# Tuning a nanobody against a charged helical face of a PaREP1 domain protein

The site on this PaREP1 domain containing protein from Thermoproteus poses a problem of mixed chemistry. Its helices present valines, a leucine and aromatic rings among glutamates and arginines. A binder has to cover the nonpolar patches without stranding the charges beside them.

The target sequence is: MVCERWERLMQQAERQGNKGKALEFKEKLVECLVYQTRSLVAERRLDEAEALIKQGRDVAKKYGIEELSFHLDLAEREIKAIRERRAKATAQSS

The starting binder, a nanobody (VHH), is: QVQLVESGGGLVQAGASLRLSCAASGSTLRLLFSDMGWYRQAPGKQRELVAAISWDGSTTNYADSVKGRFTISRDRAKNMVYLQMNSLKPEDTAVYYCNFRVGWGSVSEESWGQGTQVTVSS

Here is the predicted structure of the unmutated complex.
Amino acid sequence: MVCERWERLMQQAERQGNKGKALEFKEKLVECLVYQTRSLVAERRLDEAEALIKQGRDVAKKYGIEELSFHLDLAEREIKAIRERRAKATAQSS
Amino acid sequence: QVQLVESGGGLVQAGASLRLSCAASGSTLRLLFSDMGWYRQAPGKQRELVAAISWDGSTTNYADSVKGRFTISRDRAKNMVYLQMNSLKPEDTAVYYCNFRVGWGSVSEESWGQGTQVTVSS
Repeated sequence: MVCERWERLMQQAERQGNKGKALEFKEKLVECLVYQTRSLVAERRLDEAEALIKQGRDVAKKYGIEELSFHLDLAEREIKAIRERRAKATAQSS
Repeated sequence: QVQLVESGGGLVQAGASLRLSCAASGSTLRLLFSDMGWYRQAPGKQRELVAAISWDGSTTNYADSVKGRFTISRDRAKNMVYLQMNSLKPEDTAVYYCNFRVGWGSVSEESWGQGTQVTVSS
């Protein structure tokens, strides 16, 4: 799974009661998921981006990370906008 | 939510310099990959872009009226953005606002500061 290393490290830090490290790894997990989603959308690999968004939403729900949901909502809206522009361009050229 | 606080404004004579700062407080995770900018609004005028800088610092953009006089920069570690304003003119008098923009292409969310007054006397 993409970014799984940061999730495992966060869980280990939580089990050890190390709140500082748990927060640090949570931040890295969020950054990794958002960055990878941005990269996939930039490359127009939209189906892969949507799959990663679904994984990211599960992570956000599991750990209560509103900031991750915020970024994934923006990504999903941009994917939808890209697809709408493509559909209009195809219809106009036919 | 993210709060933006501008500082460094004031009353100066024409030809002087000022450095504006914008500090972002709140969740740093919400600001991931944000572009940052400075806008200004003079009395009776619309808010206009002054300078913008991309999230990684690689791209800057300036209004023609400030090119060569103003420089935008950012410190990503501190979530700070700066506007160095040199050779100030009376027409630079305005409220200066910091802006963060999170998103891509056609989709974004913006955050605005409360503004800092810059007044340039002749």

Numbering runs sequentially along each chain rather than following an antibody scheme. All structures and outcomes here are computed predictions, and none has been checked by experiment.

At the start, the binder's CDR1 lies against the target from E27 to R38 and from E67 to H71, while CDR3 reaches R38, V41 and the helix running from F70 to R85. Each round edits the best design so far, called the reference, and is compared with it.

## Round 1: F33W

F33W scores far below the reference. The binder's F33, in CDR1, rests against target E31, V34, Y35 and R38, and with tryptophan there the complex has no reliable predicted arrangement. The larger indole may simply not fit.

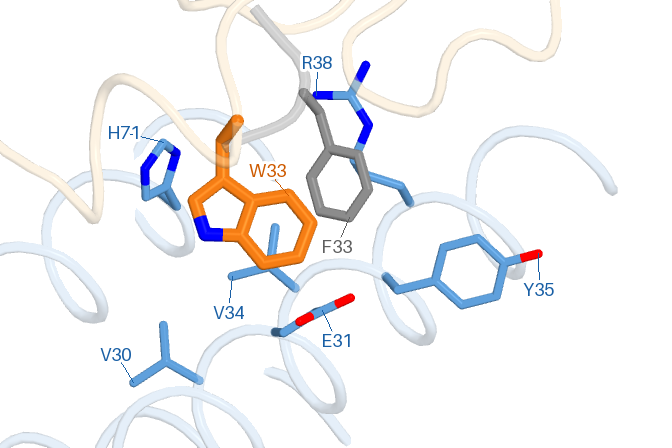
Close-up of F33W near target E31, V34, Y35 and R38, with the old side chain gray, the new one orange and target residues blue. Dashes in these pictures mark polar contacts in a single prediction; the text counts only contacts that most of the models share.

## Round 2: F33I

F33I also falls far below the reference, and again the binder cannot be placed with confidence. Isoleucine is hydrophobic but branched, with no flat face to lay against target V34 and Y35. Together, these rounds suggest that the spot needs both the size and the shape of a phenyl ring.

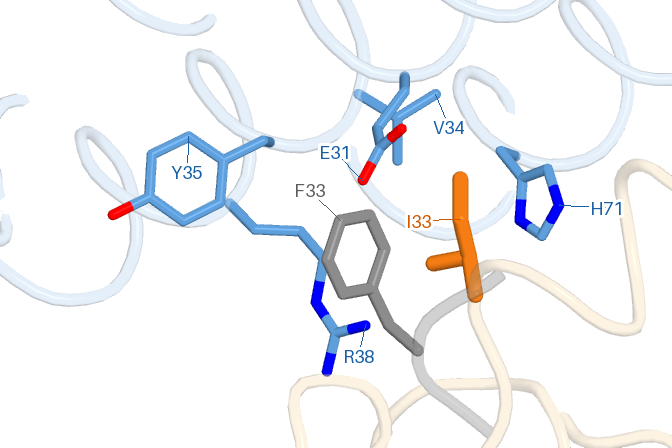
F33I beside target E31, V34, Y35 and R38.

## Round 3: V102G

V102G scores below the reference. The CDR3 valine touches target F70, whereas glycine makes no lasting contact. Elsewhere, binder S27 stops packing against target E67, S106 loses its hydrogen bond to target R85, and E109 leaves F70. The valine probably steadies the loop as well as covering nonpolar surface.

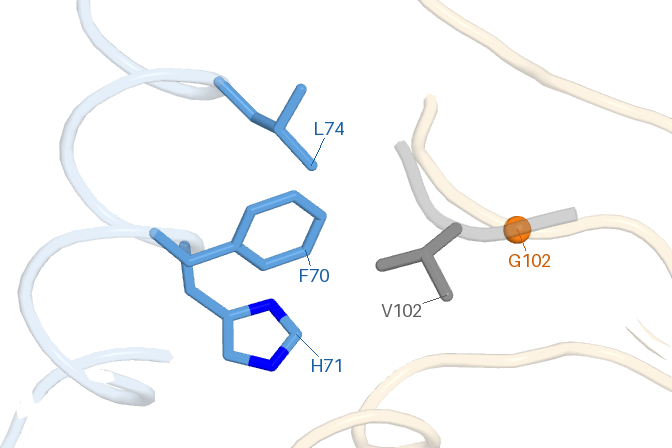
V102G with target F70, H71 and L74.

## Round 4: L29I

L29I comes out about level with the reference and is not kept. In CDR1, isoleucine preserves the leucine's packing on target V30 and E67 and its backbone hydrogen bond to H71, but no longer reaches target E27. A few neighboring contacts also go, including the hydrogen bond from binder S27 to E67. Either aliphatic shape appears adequate.

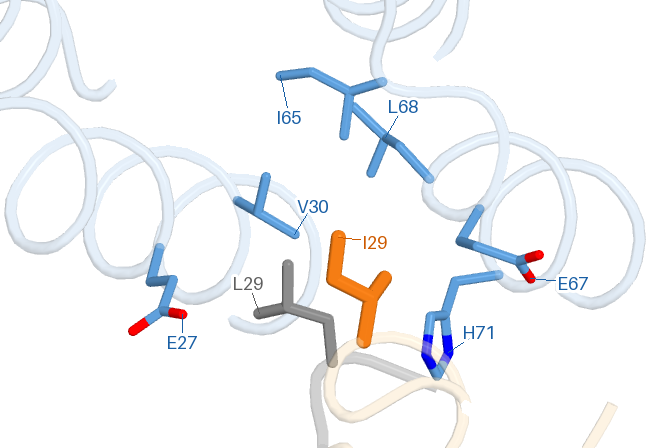
L29I among target E27, V30, E67 and H71.

## Round 5: W104Q

W104Q scores above the reference and takes its place. The CDR3 tryptophan spans target R38, V41, A75 and E78. Glutamine keeps only R38 and V41, but adds a hydrogen bond to the backbone of R38, while binder R30 loses its backbone bond to target H71. A slim amide with a polar partner seems to suit this partly charged spot better than a broad ring.

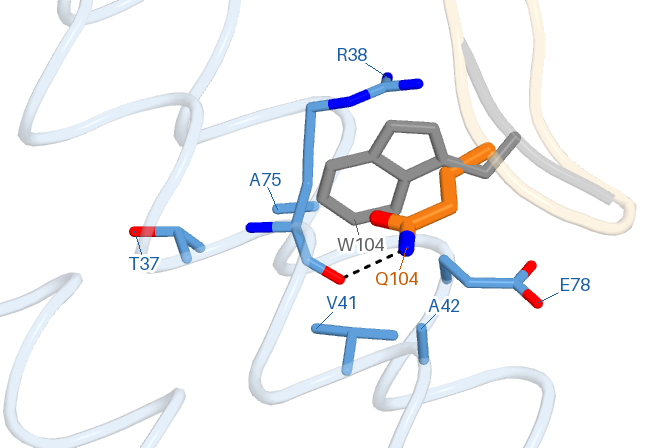
W104Q near target R38, V41, A75 and E78.

## Round 6: G105D

With G105D, the design drops far below the reference. The CDR3 glycine only grazes target E78. Aspartate forms a salt bridge with target R44, but also brings its negative charge close to E78. That repulsion, perhaps with the loss of glycine's backbone freedom, probably outweighs the new ion pair.

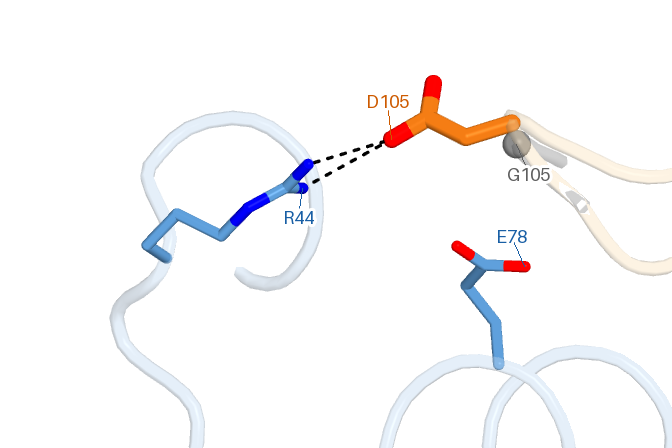
G105D with target R44 and E78.

## Round 7: R30P

R30P lands far below the reference. Proline touches target F70 just as arginine does, but the rest of CDR1 shifts. Binder S27 lets go of target E67, L29 leaves target E27, and the backbone of L32 picks up hydrogen bonds to E67 and H71. Proline's constrained backbone may force a less suitable loop shape.

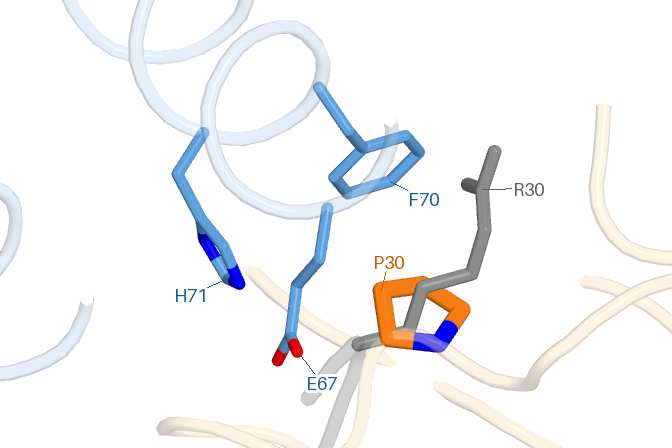
R30P beside target E67, F70 and H71.

## Round 8: G103K

G103K scores below the reference. This CDR3 position keeps its backbone hydrogen bond to target R38, and the lysine side chain adds no contact. Next door, binder Q104 loses target V41 and its bond to the R38 backbone, moving onto L74 and A75. Binder L32 also leaves target V30. A long, positive side chain near an arginine plausibly disturbs the seating of Q104.

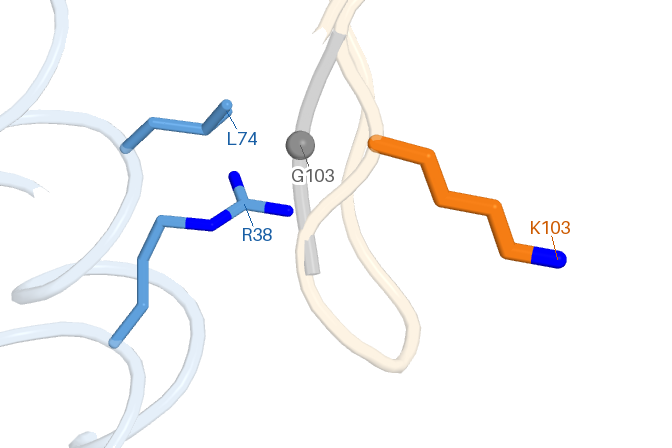
G103K with target R38 and L74.

## Round 9: S27E

S27E puts the design far below the reference. The CDR1 serine sits against target E67 and hydrogen bonds to it. Glutamate replaces that pairing with one negative charge next to another, and binder L32 slips off target V30. Repulsion is the likely cause, since round 4 loses the same hydrogen bond without evident cost.

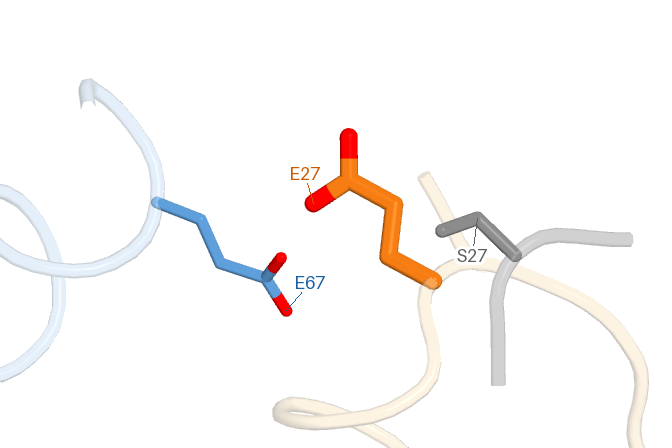
S27E near target E67, with the old binder superposed on the new pose.

## Round 10: R30Y

R30Y scores above the reference and is carried forward with W104Q. Arginine packs only against target F70, while tyrosine covers E67 as well, although binder E109 loses touch with target L74. A flat ring probably fits F70 and the aliphatic part of E67 better than a flexible chain does. The arginine makes no salt bridge here, despite the acids nearby.

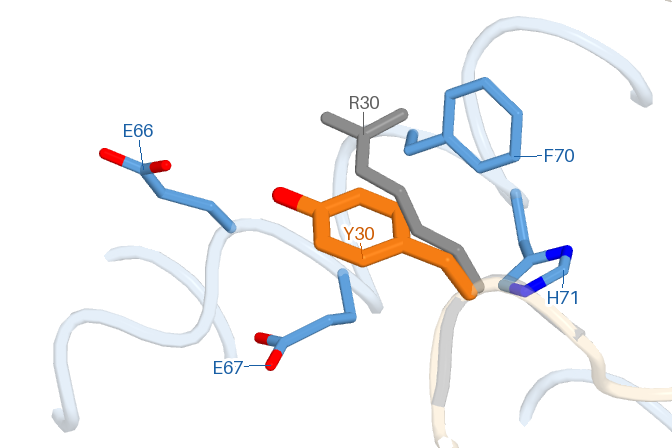
R30Y with target E66, E67, F70 and H71.

## Round 11: Y30S

Y30S falls far below the new reference. Serine gives up the ring's packing on target E67 and F70, instead hydrogen bonding to H71 and, through its backbone, to E67. Binder L29 rearranges, losing target E27 and its backbone bond to H71, and binder S27 stops packing on E67. The new polar contacts apparently cannot make up for the lost cover and altered loop.

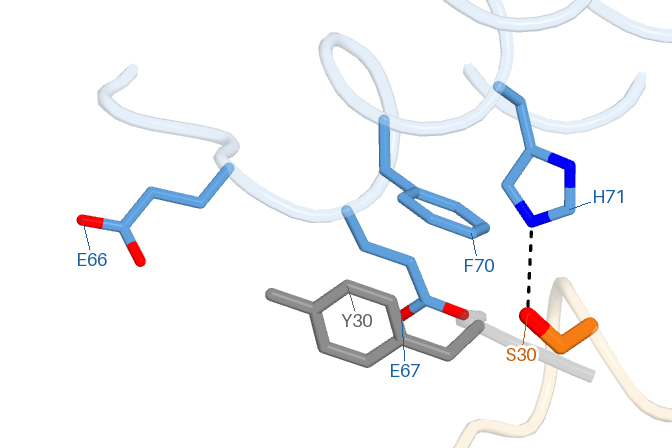
Y30S beside target E66, E67, F70 and H71.

## Round 12: S106M

S106M scores far below the reference. The CDR3 serine hydrogen bonds to target E78 and R85, and its backbone also bonds to E78. The methionine variant yields no trustworthy pose, so its contacts cannot be read. Presumably a long nonpolar side chain is a poor substitute for a small hydroxyl among these charges.

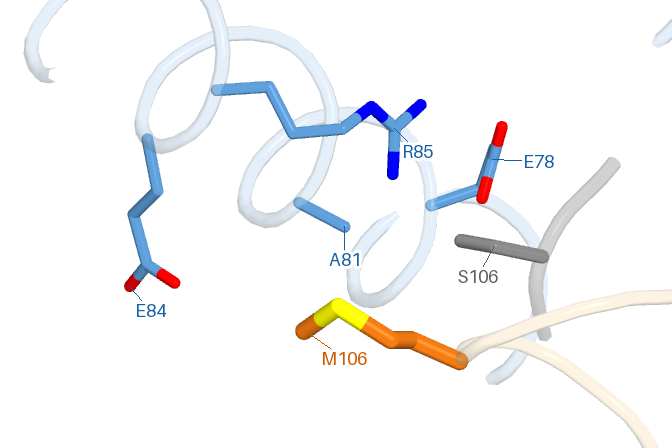
S106M near target E78, A81 and R85, with the variant superposed on the earlier design's pose.

## Round 13: L32F

L32F comes in far below the reference. The CDR1 leucine nestles against target V30, E31 and H71. Phenylalanine keeps V30 and E31 but trades H71 for the acidic target residues E27 and E67, and binder L29 loses V30. The ring may be too bulky to sit where leucine does.

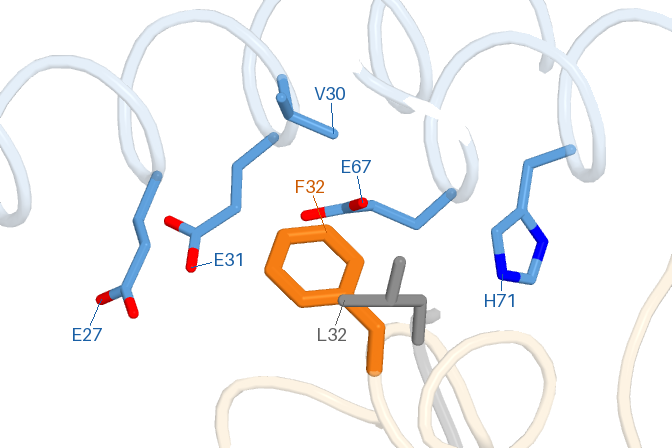
L32F among target E27, V30, E31, E67 and H71, with the old binder superposed on the new pose.

## Round 14: Y30H

Y30H scores far below the reference. Histidine still packs on target E67 and F70, but like serine it hydrogen bonds to H71 and, by its backbone, to E67. Binder L29 again loses target E27 and its backbone bond to H71, and binder S27 stops packing on E67. Touching F70 is therefore not enough. Proline, serine and histidine all disturb S27 and L29, which points to loop shape as the shared problem.

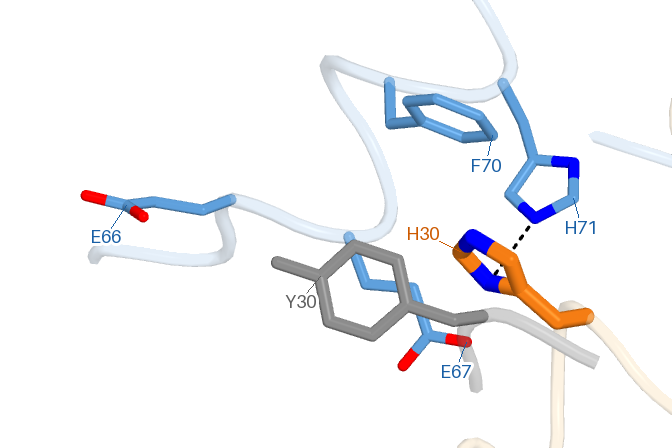
Y30H with target E66, E67, F70 and H71.

## Round 15: Y30F

Y30F scores about the same as the reference, so tyrosine stays. Phenylalanine covers target E67 and F70, reaches E66 and makes a backbone hydrogen bond to H71, while binder E109 regains target L74. The tyrosine hydroxyl looks dispensable, and the benefit probably comes from the six-membered ring.

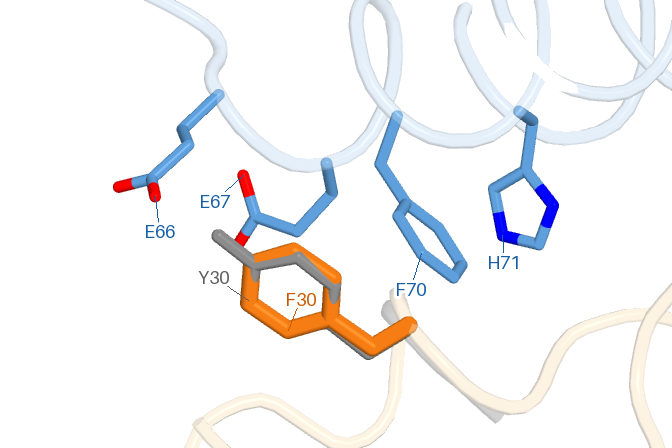
Y30F against target E66, E67, F70 and H71.

## Round 16: E110D

E110D rises above the reference and is kept. Neither side chain at this CDR3 position makes a steady contact with the target, though neighboring E109 now packs on target L74. The effect may be indirect, through the loop's conformation. The contacts do not really explain it, because round 15 restores the same packing with no gain.

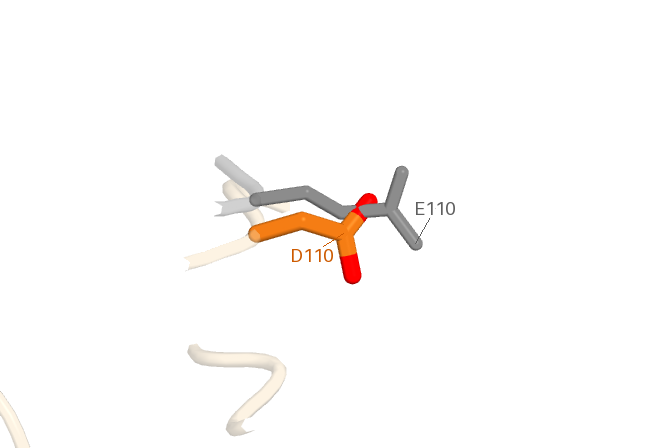
E110D, with no target residue close enough to be drawn.

## Round 17: L32F

L32F, now made in the presence of D110, again scores far below the reference. The ring touches target E27, V30 and E31 and loses the leucine's contact with H71. In CDR3, binder V107 loses its backbone hydrogen bond to target E78, and E109 comes off L74. Poor fit near H71 is a plausible cause in both backgrounds.

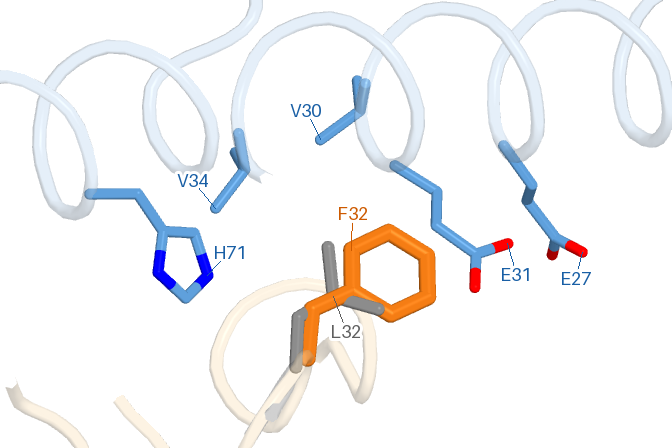
L32F near target E27, V30, E31, V34 and H71.

## What this target wants from a binder

The best design carries R30Y/W104Q/E110D and scores far above the start, with a confidently predicted interface.

Its sequence is: QVQLVESGGGLVQAGASLRLSCAASGSTLYLLFSDMGWYRQAPGKQRELVAAISWDGSTTNYADSVKGRFTISRDRAKNMVYLQMNSLKPEDTAVYYCNFRVGQGSVSEDSWGQGTQVTVSS

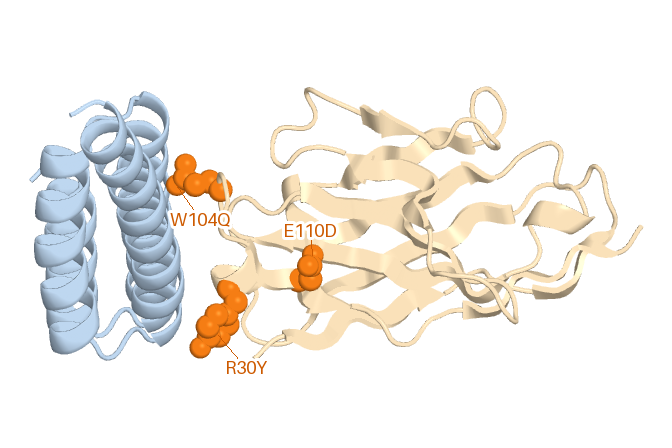
The whole final complex, with the target pale blue, the binder pale orange and side chains that differ from the start as orange spheres.

In CDR1, the predictions favor closely fitted hydrophobic side chains. They call for phenylalanine at binder position 33 against target V34 and Y35, leucine at 32 against target V30 and H71, and tyrosine or phenylalanine at 30 over target E67 and F70. Position 29 accepts leucine or isoleucine, and a small, neutral serine at 27 suits target E67.

In CDR3, they favor glutamine at 104 bonded to the target's R38 backbone, glycines on either side of it, and serine at 106 facing target E78. Valine at 102, which ends up against target L74, is preferred to glycine, and aspartate at 110 helps for unclear reasons. Binder V107 packs along target L74, R77 and E78, E109 forms a salt bridge with R77, and W55 in CDR2 touches target Y35, but these positions are untested.

The predictions argue against acids next to target E67 or E78, larger rings at binder positions 32 and 33, isoleucine at 33, long side chains at 103 and 106, and proline, serine or histidine at 30. On this surface, a new hydrogen bond or salt bridge seems unlikely to pay if it displaces a loop or brings like charges together.